# Nanobody designs against a Buchnera aphidicola sulfurtransferase

Our target is a sulfurtransferase from Buchnera aphidicola.

Target sequence: MKIFYKNFLDLRKSTCPDTIMFLRQKIRHIACKELLLVLSNDVSTKRDIPIFCYFMNHILVEYYICNTPYRYLLQK

Starting nanobody, numbered sequentially: QVQLVESGGALVQPGGSLRLSCAASGRTSSISSVRWYRQAPGKEREWVAYIRRDSGTTLYEDSVKGRFTISRDDARNTVYLQMNSLKPEDTAVYYCAAEIVTRSFFRQYWGQGTQVTVSS

Computed backbone of the complex, before any changes:
Amino acid sequence: MKIFYKNFLDLRKSTCPDTIMFLRQKIRHIACKELLLVLSNDVSTKRDIPIFCYFMNHILVEYYICNTPYRYLLQK
Amino acid sequence: QVQLVESGGALVQPGGSLRLSCAASGRTSSISSVRWYRQAPGKEREWVAYIRRDSGTTLYEDSVKGRFTISRDDARNTVYLQMNSLKPEDTAVYYCAAEIVTRSFFRQYWGQGTQVTVSS
């Protein structure tokens, strides 16, 4: 991971629907333009995190989803 | 279904410029965003640039800011990556990826890649 991030959220022990709930809660407390790294083992996040980012106007900068843990780097 | 074809990769000297093209066909009106990635030999594929169709918002990886510009031509269904001030470390296979996003659906489509080599 080459990109520096200030914020971290570990969802490796969470599953749908809790994953997006926790992500939404975490993002409320992050300043605009800050980066958040999210880890997950739940396959549904491959669909749900990109959708969340798109419609909430957050940018999914990078994601590594070939193997668990899935890693998502997003910008508020 | 979306198909992507990259083109424009070449061998150039350091300091040179290239413009890569990512031509889309199929359900191109459904494309929500396009990204450029690159992969150097022996390294993980890394993100380079992003453009969002509805807003035109762009984002760049730090090492390419100020040198690379992503843009799109909707009439030609093509996204470009203008690469200036090229360095040997920019040597990689460059891939474009198109994303279709709805409230219940996410899919990513990839091109075959185009080789960029920066060497004296």

Every structure and every change in binding here comes from computation, not measurement.

## F106L

We begin in the nanobody's CDR3, where F106 rests against the target's helical residues R47 and P50, and replace it with leucine. The predicted interaction loses a great deal of strength against the start, which remains our working design. The variant has no reliable pose, so we can only infer that leucine cannot fill in for the broad aromatic ring.

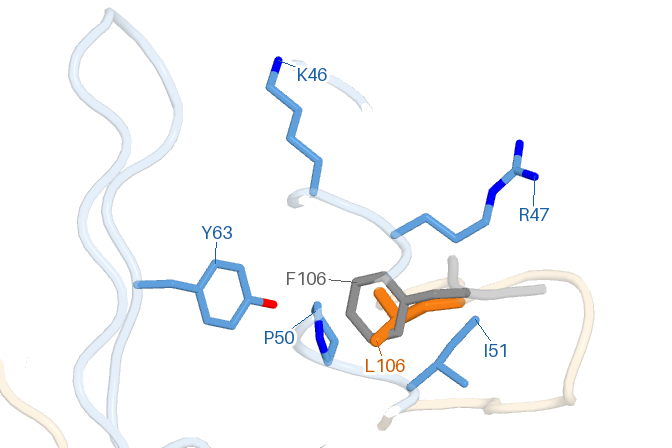
F106L near target K46, R47, P50, I51 and Y63, with the old side chain gray, the new one orange and target residues blue. Here and below, any dashes link polar atoms that lie close in one sampled model; only those that persist from model to model count as bonds in the text.

## R52W and L59T

Now take two replacements in CDR2. R52 lies against target Y54 and hydrogen-bonds to its backbone and to target N57, while L59 touches target I59 and V61. The pair is predicted to destabilize the complex severely. The model cannot place this design with confidence. Lost hydrogen bonds or lost hydrophobic contact could be responsible, and we cannot separate them here.

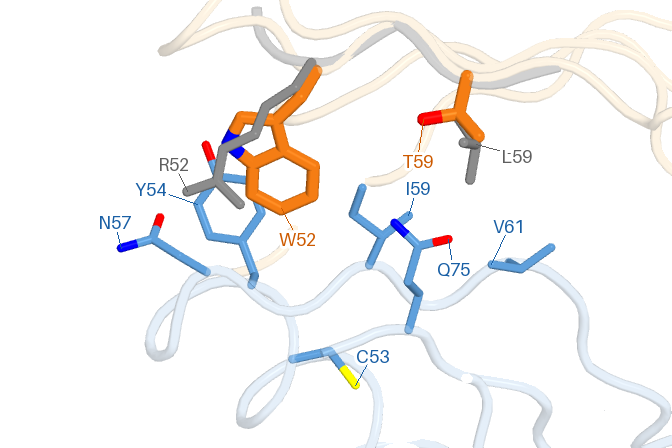
R52W and L59T laid onto the earlier design's pose, with target C53, Y54, N57, I59, V61 and Q75.

## Q108V

In CDR3, Q108 leans on the target's strand residue Y63 and hydrogen-bonds to it. The model suggests that valine here leaves affinity higher than before, so Q108V enters the working design. Yet V108 only grazes Y63, and the contacts do not explain the gain.

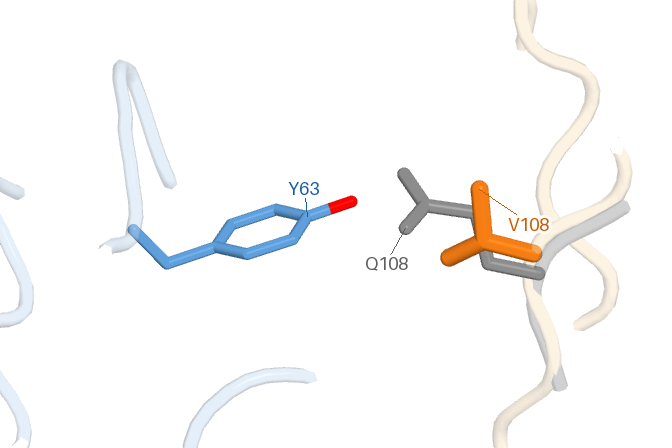
Q108V beside target Y63.

## S104E

Nearby in CDR3, S104 just brushes target R47 and I51. If S104E is tested, it should come out about level with the working design, and we keep serine. Glutamate touches the same residues just as lightly. You might expect a salt bridge to R47, but the position seems too peripheral to make use of the charge.

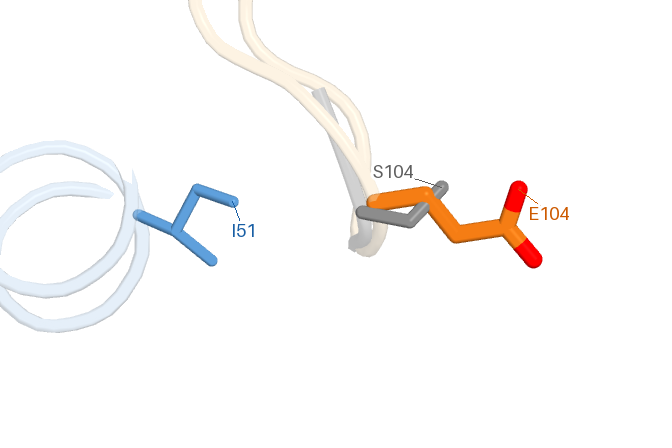
S104E beside target I51.

## L59N

Here the CDR2 leucine, which sits against target I59 and V61, becomes a polar asparagine. This design is likely on par with the working design as a binder, and leucine stays. N59 keeps the contact with target I59 and lets go of V61, which appears to be tolerable in this background.

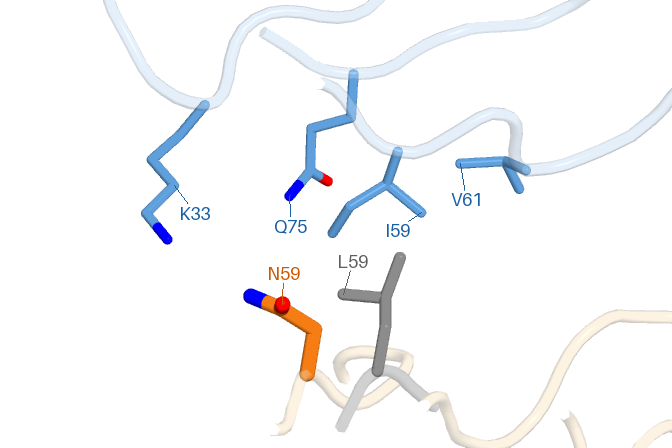
L59N with target K33, I59, V61 and Q75.

## S33I and V101I

S33, in CDR1, has no lasting contact with the target, while V101, in CDR3, meets target I51 and Y54. We try isoleucine at both, and modelled binding rises. Both are carried forward alongside Q108V.

I33 now reaches target Y54, and I101 keeps the partners valine had. More hydrophobic surface against this helix plausibly helps, though we cannot credit either replacement alone.

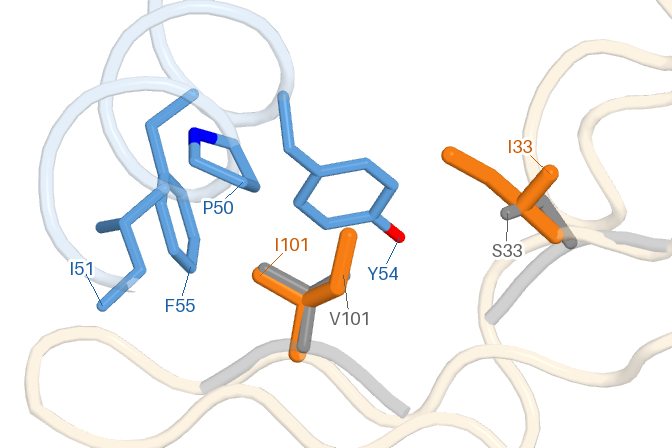
S33I and V101I with target P50, I51, Y54 and F55.

## L59S

Back in CDR2, serine replaces the leucine that covers target I59 and V61. The computed interaction loses strength against the working design. S59 scarcely reaches target I59, although framework W47 gains a backbone hydrogen bond to target E62. That bond probably fails to make up for uncovering a hydrophobic patch on the strand.

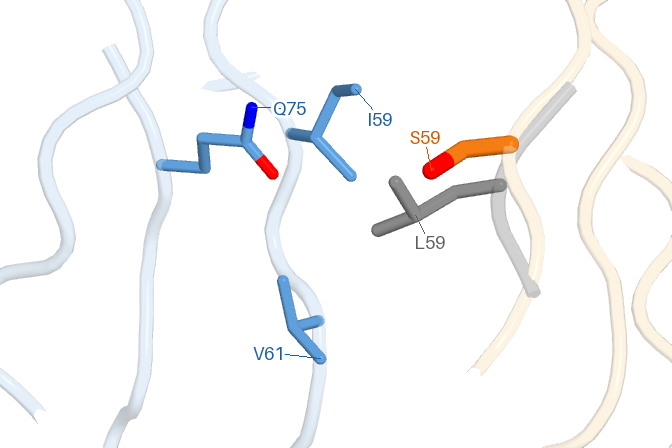
L59S with target I59, V61 and Q75.

## I101A and R103W

In CDR3, one side chain shrinks and another turns aromatic. I101 contacts target I51 and Y54, and R103 lies against target F55. Together, the replacements greatly destabilize the predicted complex, and we keep neither.

A101 retains target Y54 but loses I51, W103 stays on target F55, and the binder's F106 picks up I51. Alanine may leave a gap, or tryptophan may fit poorly; this design cannot tell us which.

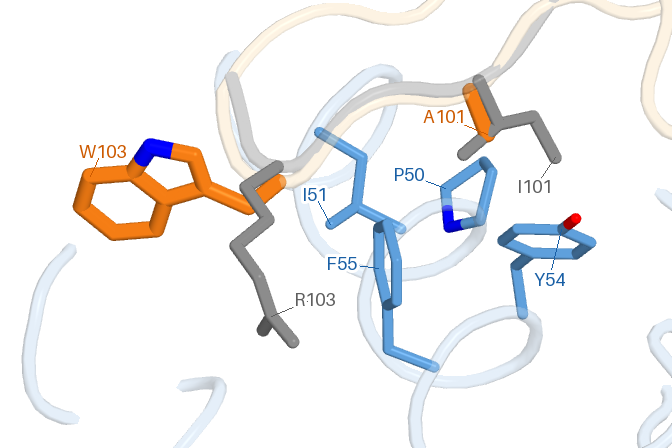
I101A and R103W with target P50, I51, Y54 and F55.

## L59N alongside I33 and I101

Asparagine again replaces the leucine on target I59 and V61, now in a working design that carries S33I and V101I. The model suggests that this leaves affinity far lower than before, so L59 stays.

This time N59 makes only glancing contact with target I59. Perhaps the isoleucines seat the nanobody a little differently, so that asparagine can no longer hold that contact. Notice that the same replacement can be neutral in one background and costly in another.

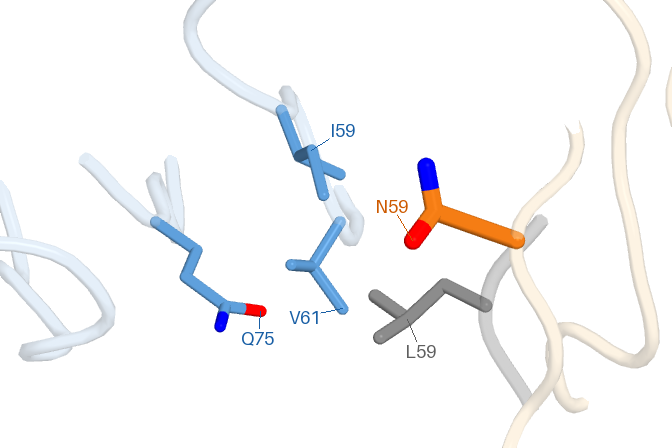
L59N with target I59, V61 and Q75.

## R35Y

Turn to CDR1, where R35 hydrogen-bonds to the backbone of target L60 and V61. If R35Y is tested, it should come out far behind the working design. We get no trustworthy pose to inspect. Arginine's long, flexible side chain is well suited to reaching backbone carbonyls, and a rigid tyrosine presumably cannot reproduce that arrangement.

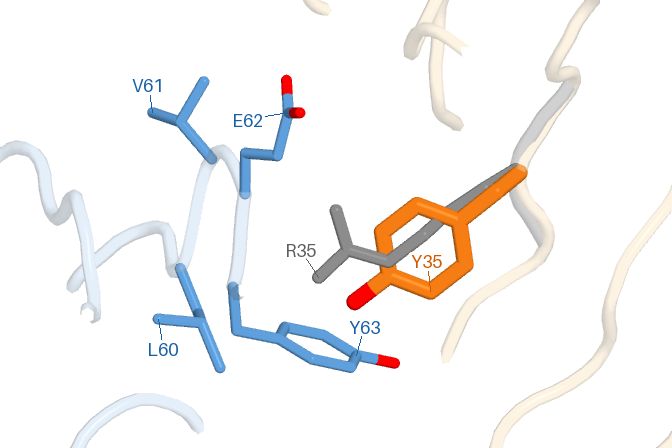
R35Y laid onto the earlier design's pose, with target L60, V61, E62 and Y63.

## R52E

This replacement reverses the charge of the CDR2 arginine that rests on target Y54 and bonds to its backbone and to N57. The result is likely a much poorer binder than the working design. Its placement is uncertain, but chemistry offers a likely reason: glutamate's carboxylate cannot donate the hydrogen bonds that arginine does.

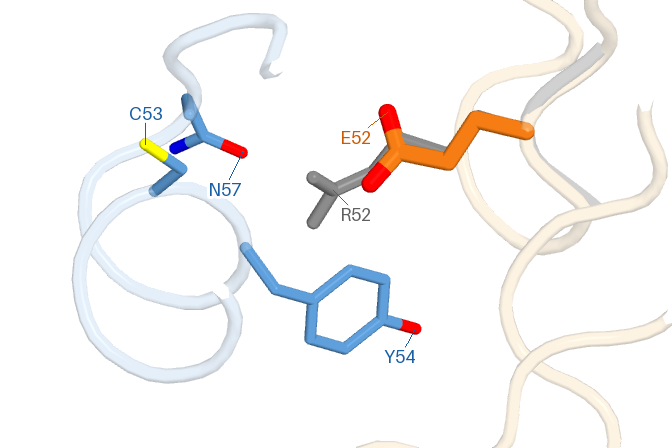
R52E laid onto the earlier design's pose, with target C53, Y54 and N57.

## S32I

S32, in CDR1, also sits against target Y54. We try isoleucine, and binding drops, according to the model, so serine stays. I32 still contacts Y54, but its neighbor I33 no longer does. The two bulky side chains may be competing for the same ring.

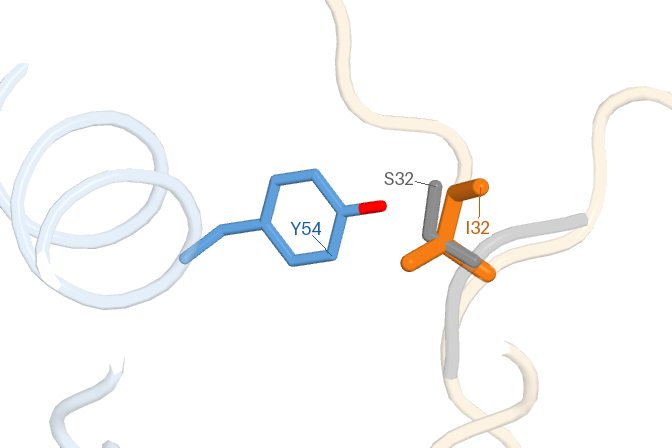
S32I beside target Y54.

## S32G

What if that same serine on target Y54 becomes glycine? The predicted interaction keeps roughly the strength of the working design, which we leave as it is. G32 hardly touches Y54, and the binder's D54 loses its hydrogen bond to that tyrosine. Apparently neither contact is essential.

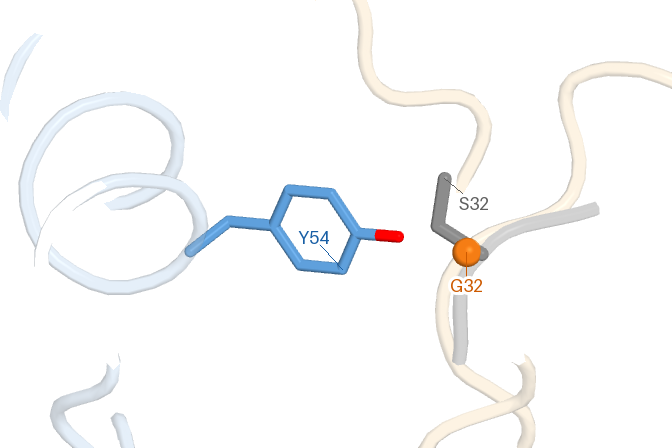
S32G beside target Y54.

## R52V

Now valine replaces R52, the CDR2 partner of target Y54 and N57. We expect this to destabilize the complex sharply, and arginine stays. No dependable pose emerges. Valine is short and nonpolar, and like tryptophan and glutamate, it probably cannot supply arginine's combination of reach and hydrogen bonding.

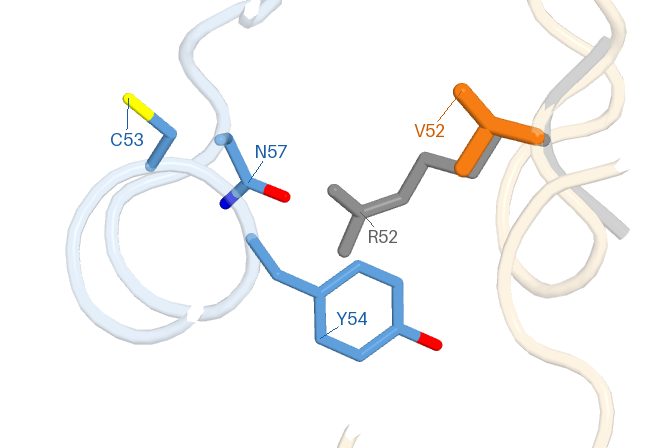
R52V laid onto the earlier design's pose, with target C53, Y54 and N57.

## D54F and T57F

This design puts two phenylalanines in CDR2, where D54 hydrogen-bonds to target Y54 and T57 skims target I59. The model suggests that they leave affinity lower than before, and neither is kept.

F57 settles against target I59, but F54 only brushes Y54. Meanwhile, the binder's R52 trades its hydrogen bond to target N57 for one to the backbone of target H58. Disturbing these polar contacts may cost more than the new packing returns, though we cannot assign that to one replacement.

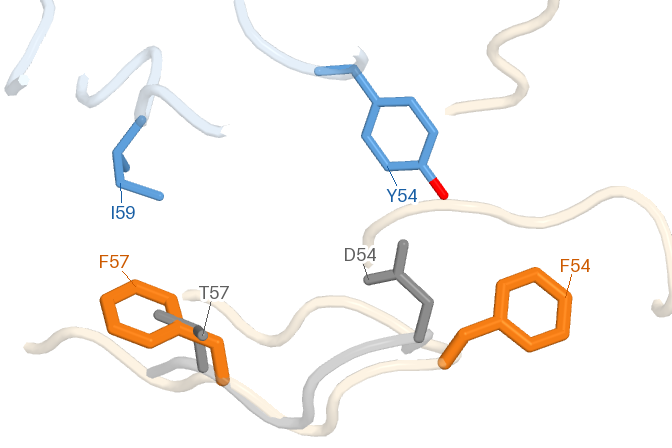
D54F and T57F with target Y54 and I59.

## F105S

In CDR3, F105 makes only faint contact with target I51. If F105S is tested, it should come out ahead of the working design, so we carry it forward.

S105 lightly touches target R47 and I51, and the neighboring F106 exchanges target R47 for Y63. Removing a large, little-used ring may let the loop seat F106 more favorably.

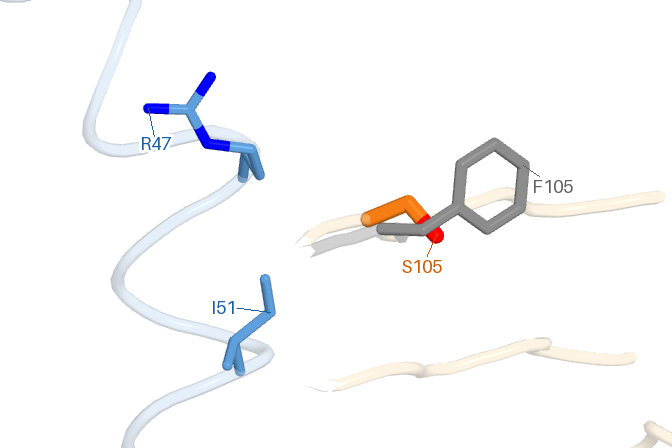
F105S with target R47 and I51.

## S33I, V101I, F105S and Q108V together

The best design of the series carries these four replacements. It is predicted to bind far better than the start, and its interface is modelled with confidence.

Final sequence: QVQLVESGGALVQPGGSLRLSCAASGRTSSISIVRWYRQAPGKEREWVAYIRRDSGTTLYEDSVKGRFTISRDDARNTVYLQMNSLKPEDTAVYYCAAEIITRSSFRVYWGQGTQVTVSS

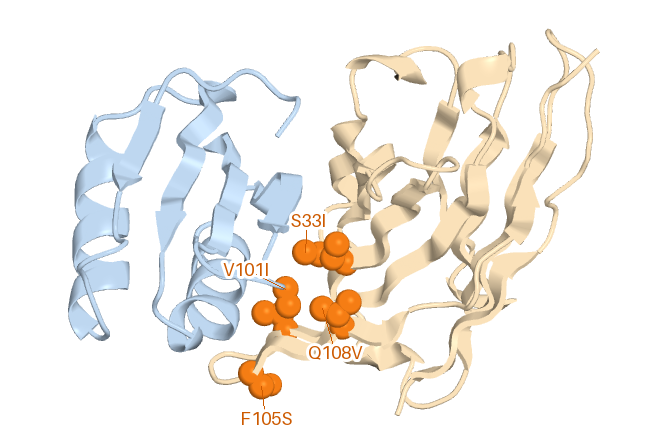
The whole final complex, with the target pale blue, the binder pale orange and side chains that differ from the start as orange spheres.

So what does this target want from a binder? The predictions favor arginines that reach its backbone: R35 for the strand at L60 and V61, and R52 for the helix at Y54, with a further bond to target N57.

Along that helix, they favor hydrophobic cover: the pair I33 and I101 around target Y54 and I51, and an aromatic F106 against target P50 and Y63. Along the strand, they favor leucine at binder position 59, over target I59 and V61. The binder's W47 and Y50 also cover this strand, and its E99 hydrogen-bonds to target Y63, but none of these is varied. R103, on target F55, changes only as part of a pair, so its preference remains open.

Elsewhere in the binder, the predictions favor modest size: serine or glycine at 32, serine at 105 and valine at 108. They argue against replacing R35, R52 or F106, crowding position 32, or making position 59 small and polar once the isoleucines are in place. They also disfavor I101A with R103W, and D54F with T57F, so extra aromatic bulk is no guarantee of a better predicted fit.